# Tuning an antibody against a DUF2489 protein

The target is a DUF2489 domain-containing protein from Chloroflexota, possibly just one domain of it. The site is helical, with a glycine-lined patch bordered by glutamates and tyrosines, and a neighboring stretch rich in lysine and arginine.

Target sequence: MTDHILKEIEKIGGWAEELIHKTQDMQQDDAQQVYAAAEELYHVWQTILNTEQLTPDEAIQAMKELRRPLNTISGFTHPHVVSQYENIPDDIQKLYQRIQSSSARLVNEMMDALGI

Starting antibody Fv: VH: EVQLQQSGPELVQPGASVKISCKTSGYIYKWDSMHWVKQSHGKSLEWIGGINLYGGRTSYKQSFKDKATLTVDKSSSTAYMELNSLTSEDSAVYYCATENFSYWGQGTLVTVSA VL: DILLTQSPAILSVSPGERVSFSCRASQSVYESLHWFQQRINGSPRLLIEYASSLKSGIPSRFSGSGSGTDFTLTINSVESEDIADYYCQQDDDDPITFGSGTKLEIK

Backbone model:
């Protein structure tokens, strides 16, 4: 279960890196925010994995730390935000859709793994 | 644009080890994984494992955990797979591939002589 | 492990015919299902990623569809160069798995 979560974070990081590579200007700046959030999410989750047992209070606090990067990822890849960019090629559109879909699944998967 | 060049064929004795190299040219994203796949003669493709370039996390199919070791030398853009304690069941073509298997090496034939 | 069941094992068709390859997953892989072609003595070649996204450089006669557990690769009008083995592959969960393949033959 936890290996699946790291794999999903790695995918989001890779898609954000691809966006940075294939975009410019404000779209690229926004992709850099998603990339930084993926790095934060990875680091926080790695810390959780290195902790054998979390108390209920620690699990709640861990989820609070995860929410900020998760919100950044979902916010910058939200369809409303993406629709403001001009002339997005199909492959780039699909990258945003994949990030949005994965981040939504991650919220539930992380809560399940933390027992909350 | 991305190309993967694997080391040449190996003819080895049972019990030996081999280390297959996979040199990349072209851009590989820092978050990508490099994967290794086995294909025995006339058989389907079998994933061995992968190594993620961002954090070095390795993942192996259970049957290969004690057989294969994956490493990357970023300075030379080369991924490696070491196979130990070879038996005739390890005779196969071995491929390296990029994230999502978008690019594949040409394959490395390993033959373990009886 | 997620089992990918490909059917049929062999498809035998005439040039110009439409052909479809089936892949069924033992559990949902969402859209993380990809299709490959392997010609004799060749390395696998990615055709379709994420169920339906055609890779650059792949002829438009190839298409993919499906999500969850049931996926299809279609060749709209088969050409002689399409003689190959075709594999599906999932990477939704480790271990990554491939289907057993479908061999395309031309009559």
């Amino acid at each position: 279960m936890t290996d699946h979560i790291l794999k999903e974070i790695e995918k989001i990081g890779g898609w954000a890196e691809e966006l940075i590579h294939k975009t410019q200007d404000m779209q690229q700046d926004d992709a850099q925010q998603v990339y930084a959030a993926a790095e934060e999410l990875y680091h926080v989750w790695q810390t959780i994995l290195n902790t054998e047992q979390l108390t209920p209070d620690e699990a709640i606090q861990a989820m609070k730390e995860l929410r900020r990067p998760l919100n950044t990822i979902s916010g910058f890849t939200h369809p409303h935000v993406v629709s403001q960019y001009e002339n997005i090629p199909d492959d780039i559109q699909k990258l945003y859709q994949r990030i949005q879909s994965s981040s939504a699944r991650l919220v539930n998967e992380m809560m399940d793994a933390l027992g909350i | 644009e991305v190309q993967l060049q694997q080391s040449g064929p190996e003819l080895v004795q049972p019990g030996a080890s081999v280390k297959i190299s996979c040199k990349t040219s072209g851009y590989i994203y820092k978050w990508d994984s490099m994967h290794w796949v086995k294909q025995s003669h006339g058989k389907s493709l079998e994933w061995i494992g992968g190594i993620n370039l961002y954090g070095g996390r390795t993942s192996y199919k259970q049957s290969f955990k004690d057989k294969a070791t994956l490493t990357v030398d970023k300075s030379s853009s080369t991924a490696y797979m070491e196979l130990n304690s070879l038996t005739s069941e390890d005779s196969a073509v071995y491929y390296c591939a990029t994230e999502n298997f978008s690019y594949w090496g040409q394959g490395t034939l390993v033959t373990v002589s009886a | 492990d997620i089992l990918l069941t490909q059917s049929p094992a062999i498809l035998s068709v005439s040039p110009g015919e439409r052909v479809s390859f089936s892949c069924r997953a033992s559990q949902s892989v969402y859209e993380s299902l990809h299709w490959f072609q392997q010609r004799i003595n060749g390395s696998p070649r990615l055709l379709i990623e994420y169920a339906s996204s055609l890779k650059s450089g792949i002829p438009s006669r190839f298409s993919g569809s499906g999500s969850g557990t049931d996926f299809t690769l279609t060749i709209n009008s088969v050409e002689s160069e399409d003689i190959a083995d075709y594999y599906c592959q999932q990477d939704d969960d480790d271990p990554i798995t491939f289907g057993s393949g479908t061999k395309l033959e031309i009559k």

Numbering runs sequentially along each chain. All structures and binding changes here are computed, not measured in the lab. Each mutant is built on, and compared with, the best design so far, called the incumbent.

## The edges of the site

We begin with heavy-chain Tyr29→Ile + light-chain Ser53→Gln + light-chain Asp91→Arg. Tyr29 lies against target Glu17, Glu18 and His21, Ser53 hydrogen-bonds to target Lys94, and Asp91 binds target Lys7 and Lys11. Predicted stability is essentially unchanged, so the incumbent stays. Gln53 and Arg91 lose their partners, but Ile29 meets target Gly14 and Glu17, and heavy-chain Tyr27 picks up target His21, perhaps compensating.

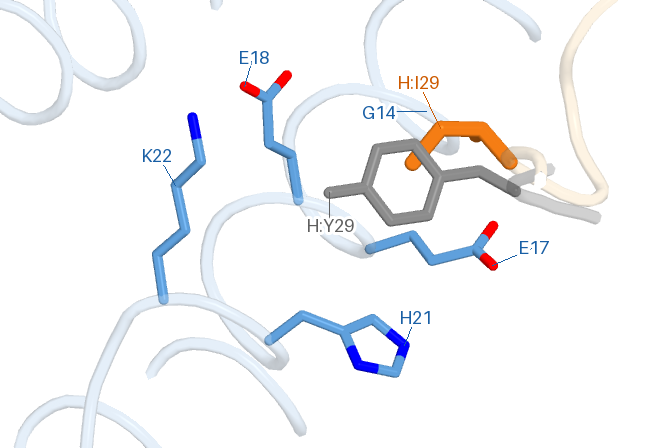
Heavy-chain Tyr29→Ile, old side chain gray and new orange, with target Gly14, Glu17, Glu18 and His21 in blue. Throughout, dashed lines are the polar contacts of just the one model drawn; the description keeps to bonds found in a majority of the models.

Next comes heavy-chain Gly55→Asp + heavy-chain Arg57→Val + light-chain Tyr50→Asp. Gly55 grazes target Tyr42, Arg57 touches target Leu6 and salt-bridges to Glu10, and Tyr50 rests on target Arg98. The mutant is predicted to destabilize the complex severely, and no reliable binding mode emerges. Trading a salt bridge for extra negative charge near an acidic surface may contribute.

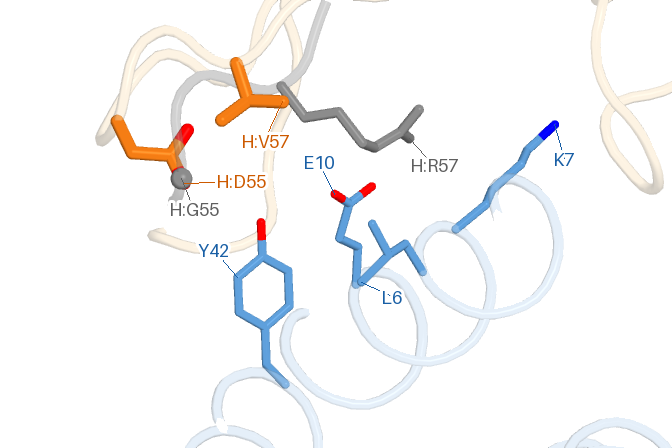
Heavy-chain Arg57→Val + Gly55→Asp, overlaid on the earlier pose, with target Leu6, Lys7, Glu10 and Tyr42.

Heavy-chain Gly55→Lys + light-chain Tyr30→Asn + light-chain Ser32→Thr alters lightly engaged positions: Gly55 skims target Tyr42, Tyr30 has no lasting partner, and Ser32 brushes target Lys11. A large destabilization is predicted. Lys55 now leans on target Tyr42 while heavy-chain Tyr54 leaves it, and neither new light-chain residue engages. These small shifts hardly explain the drop.

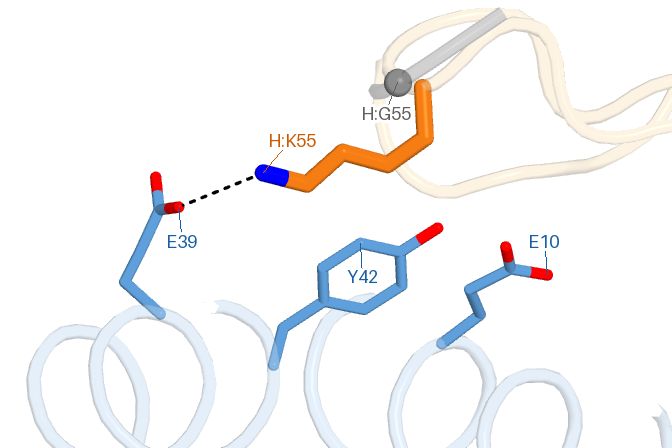
Heavy-chain Gly55→Lys beside target Glu10, Glu39 and Tyr42.

## The light chain's third loop

Light-chain Asp92→Tyr replaces a residue that only grazes target His4 and Lys7. It is predicted to stabilize the complex and becomes the incumbent. Tyr92 lies against target His4 and hydrogen-bonds to it and to Glu109, while heavy-chain Glu99 and Asn100 gain bonds to target Lys11. The long aromatic side chain probably reaches surface that aspartate cannot cover.

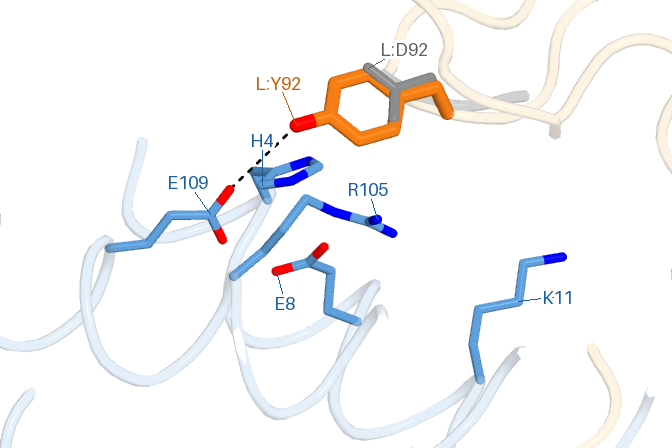
Light-chain Asp92→Tyr with target His4, Glu8, Lys11, Arg105 and Glu109.

Heavy-chain Gly55→Asp + light-chain Tyr50→Trp + light-chain Tyr92→Asp changes the glycine near target Tyr42, the ring now on target Trp15 and Arg98, and the ring on target His4. Together they are predicted to destabilize the complex. Asp55 finds no partner and Trp50 keeps the same neighbors. Asp92 salt-bridges to target Arg105 but sits near Glu8, so repulsion and lost packing may outweigh that gain.

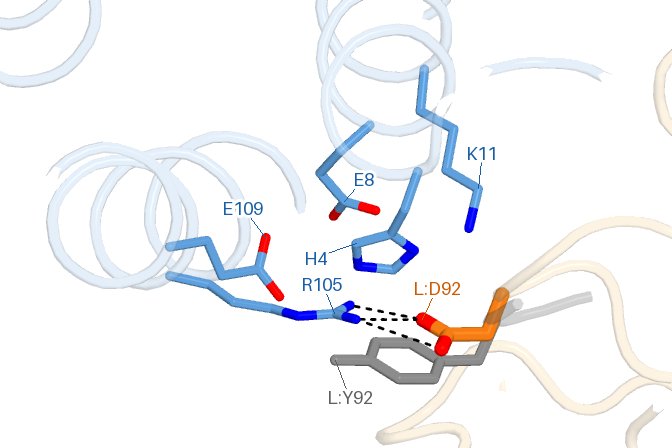
Light-chain Tyr92→Asp with target His4, Glu8, Arg105 and Glu109.

## The glycine patch and its rim

Heavy-chain Trp31→Ala removes a ring that covers target Gly13 and Gly14, contacts Glu10, Glu17, Ala38, Glu39 and Tyr42, and hydrogen-bonds to Tyr35. The predicted destabilization is drastic, leaving no dependable pose. Glycines have no side chains, so they likely leave a hollow that tryptophan fills and alanine cannot.

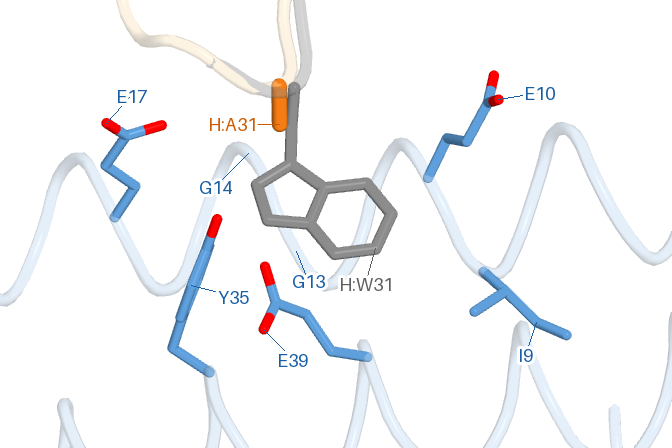
Heavy-chain Trp31→Ala with target Glu10, Gly13, Gly14, Glu17, Tyr35 and Glu39.

Next door, heavy-chain Lys30→Arg changes a residue that bonds to target Glu17 through its backbone. The complex is predicted to be about as stable as before, and Lys30 stays. Arginine keeps that bond, adding a hydrogen bond to target Tyr35 and a salt bridge to Glu39. Such bonds may barely repay the cost of displacing water.

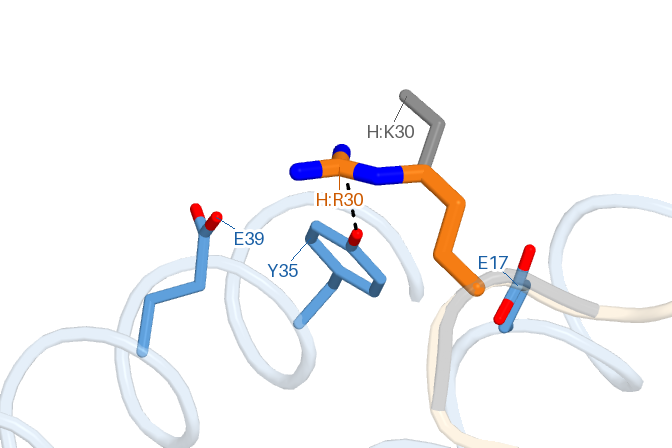
Heavy-chain Lys30→Arg with target Glu17, Tyr35 and Glu39.

Heavy-chain Tyr54→Trp enlarges a ring that sits against target Glu39 and Tyr42 and hydrogen-bonds to Glu39 and His43. This is predicted to destabilize the complex sharply. Trp54 holds no lasting contact, probably because it lacks the hydroxyl and fits poorly alongside heavy-chain Trp31.

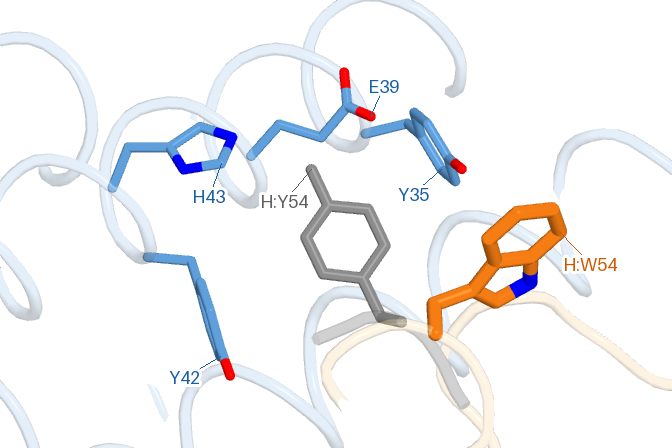
Heavy-chain Tyr54→Trp with target Tyr35, Glu39, Tyr42 and His43.

## The basic flank

Light-chain Ser52→Asp puts a negative charge where serine only brushes target Lys94. Predicted stability hardly moves, and the incumbent remains. A salt bridge to target Lys94 does form, but a peripheral ion pair may be worth little.

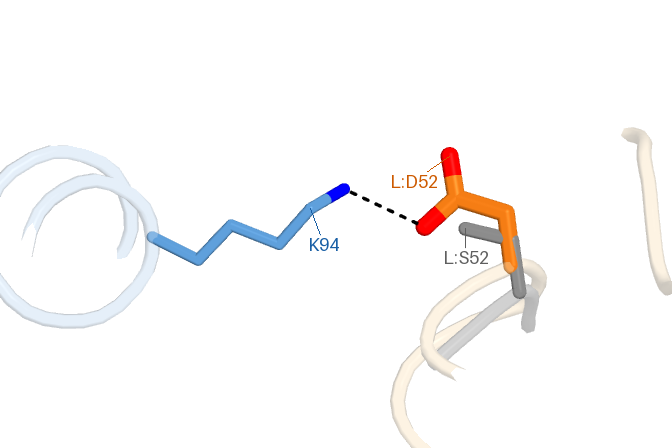
Light-chain Ser52→Asp beside target Lys94.

In heavy-chain Gly55→Asp + light-chain Tyr30→Ser + light-chain Ser53→Asp, the glycine borders target Tyr42, Tyr30 now rests on target Arg105, and Ser53 hydrogen-bonds to target Lys94 and Arg98. The combination is predicted to be strongly destabilizing. Asp53 salt-bridges to target Arg98, but Asp55 is idle and Ser30 scarcely reaches Arg105. Heavy-chain bonds to target Tyr35 and Glu39 also vanish, suggesting a wider disturbance.

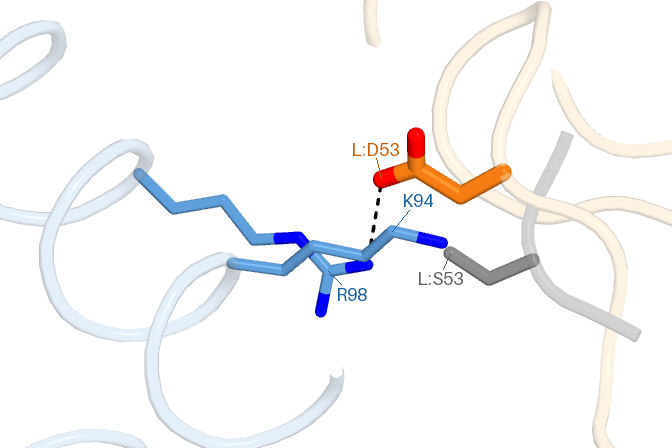
Light-chain Ser53→Asp with target Lys94 and Arg98.

Light-chain Tyr30→Leu changes only the ring lying on target Arg105. Here the prediction is a steep loss of stability. Leucine makes no steady contact, and packing against target Trp15 and Glu17 is lost elsewhere. A flat ring probably suits arginine better than a branched side chain does.

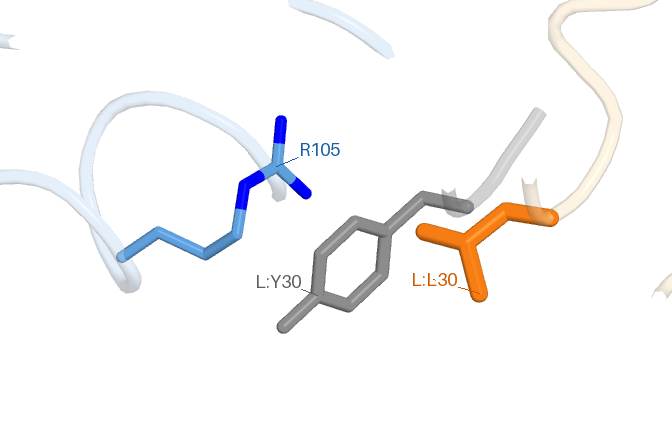
Light-chain Tyr30→Leu beside target Arg105.

## Aromatic positions across both chains

Heavy-chain Tyr29→Lys + heavy-chain Tyr54→Asn + light-chain Ser53→Trp replaces the ring along target Glu17, Glu18 and His21, the ring at target Glu39, Tyr42 and His43, and the serine bonded to target Lys94 and Arg98. The mutant is predicted to destabilize the complex greatly. Lys29 meets target Gly14 and Glu17, and Trp53 spreads over target Asp91, Lys94, Leu95 and Arg98. Asn54 disengages, a plausible culprit given the earlier Tyr54 result.

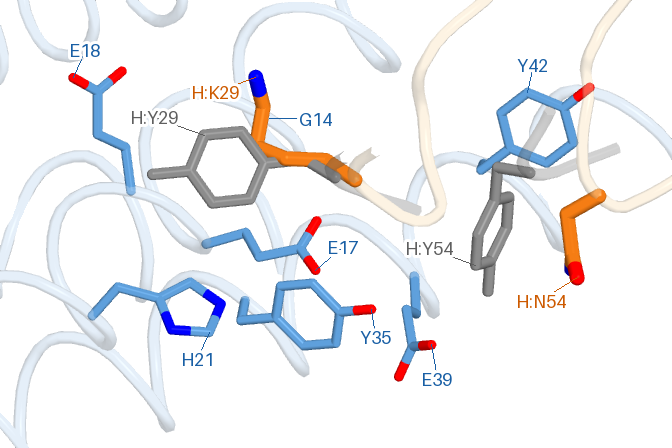
Heavy-chain Tyr29→Lys + Tyr54→Asn with target Gly14, Glu17, Glu18, His21, Glu39 and Tyr42.

Heavy-chain Tyr29→Phe + light-chain Tyr50→Pro + light-chain Tyr92→Trp swaps the tyrosines at target Glu17, Glu18 and His21, at Trp15 and Arg98, and at His4 and Glu109, respectively. Predicted stability falls a long way. Phe29 retains target Glu17 and His21, whereas Pro50 and Trp92 both lose contact. The light-chain pair looks the likelier cause, though neither is tested alone.

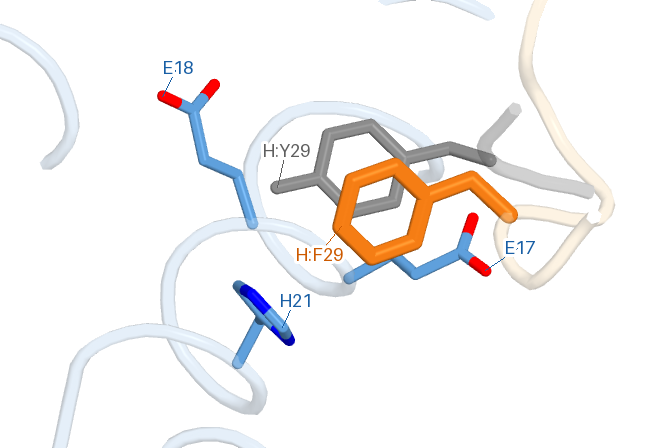
Heavy-chain Tyr29→Phe with target Glu17, Glu18 and His21.

Heavy-chain Trp31→Ser + heavy-chain Tyr54→Trp + light-chain Ser53→Glu alters the ring over the target's glycines, its neighbor at target Glu39 and Tyr42, and the serine at target Lys94 and Arg98. The complex is predicted to be far less stable. Trp54 moves into much of the vacated space, Ser31 hydrogen-bonds to target Glu17 and the glycine backbone, and Glu53 pairs with target Arg98. One ring apparently cannot do the work of both.

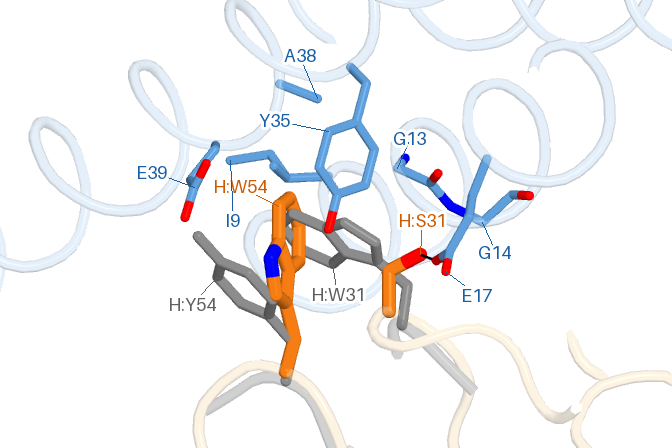
Heavy-chain Trp31→Ser + Tyr54→Trp with target Gly13, Gly14, Glu17, Tyr35, Ala38 and Glu39.

Heavy-chain Trp31→Ser alone takes the ring off target Gly13, Gly14 and their surroundings. The substitution is predicted to destabilize the complex profoundly, and no trustworthy pose remains. As with alanine, a small side chain presumably leaves the hollow empty.

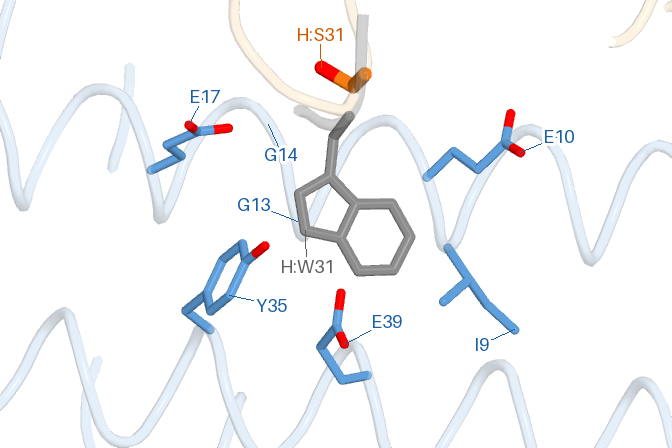
Heavy-chain Trp31→Ser with target Glu10, Gly13, Gly14, Glu17, Tyr35 and Glu39.

## Around target Lys7, Glu10 and Lys11

In heavy-chain Asn52→Tyr + Thr58→Ile + Asn100→Gly, Asn52 touches target Glu10, Thr58 has no steady partner, and Asn100 hydrogen-bonds to target Lys11. The mutant is predicted to stabilize the complex and takes over as incumbent. Tyr52 keeps target Glu10 and adds a hydrogen bond to Lys7, while Ile58 and Gly100 make no lasting contact. Target Lys11 loses heavy-chain Glu99 and Asn100 but gains bonds to light-chain Ser32 and Asp91. Tyrosine's reach may help, but the credit cannot be divided.

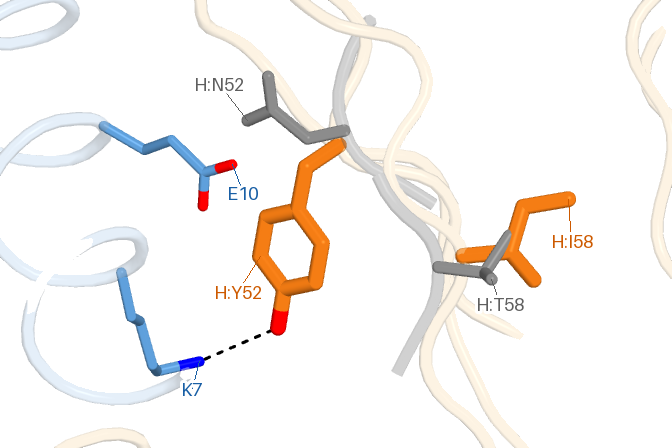
Heavy-chain Asn52→Tyr + Thr58→Ile with target Lys7 and Glu10.

## What this target wants

The best design carries light-chain Asp92→Tyr and heavy-chain Asn52→Tyr + Thr58→Ile + Asn100→Gly. Its complex is confidently modeled and predicted to be far more stable than the starting one.

Final design: VH: EVQLQQSGPELVQPGASVKISCKTSGYIYKWDSMHWVKQSHGKSLEWIGGIYLYGGRISYKQSFKDKATLTVDKSSSTAYMELNSLTSEDSAVYYCATEGFSYWGQGTLVTVSA VL: DILLTQSPAILSVSPGERVSFSCRASQSVYESLHWFQQRINGSPRLLIEYASSLKSGIPSRFSGSGSGTDFTLTINSVESEDIADYYCQQDYDDPITFGSGTKLEIK

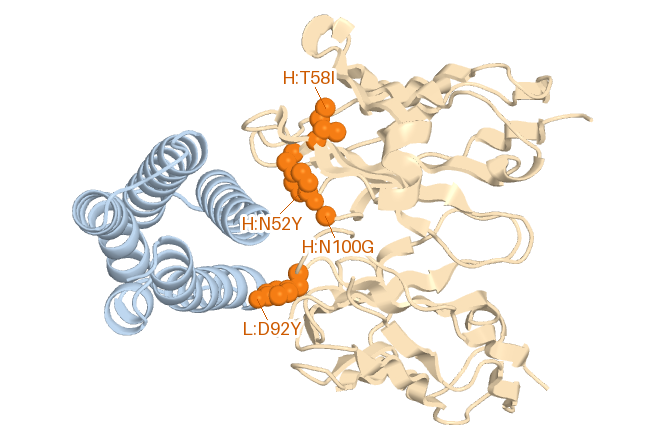
The final complex, target pale blue and antibody pale orange, with side chains that differ from the start as orange spheres.

The predictions favor well-fitted aromatic rings. Single substitutions support heavy-chain Trp31 over target Gly13 and Gly14, heavy-chain Tyr54 at target Glu39, Tyr42 and His43, light-chain Tyr30 on target Arg105, and light-chain Tyr92 on target His4. Evidence for heavy-chain Tyr52 at target Lys7 and light-chain Tyr50 at target Trp15 and Arg98 comes only from combinations.

Complementary charges accompany these rings: heavy-chain Arg57 pairs with target Glu10, and light-chain Asp91 and Asp94 with target Lys11 and Lys7. Extra salt bridges from heavy-chain position 30 or light-chain position 52, however, bring no predicted gain.

The predictions argue against shrinking heavy-chain Trp31, enlarging heavy-chain Tyr54 or removing the ring from light-chain Tyr30. Heavy-chain Gly55 is also safest left alone, since every mutant changing it fares worse, although always alongside other substitutions.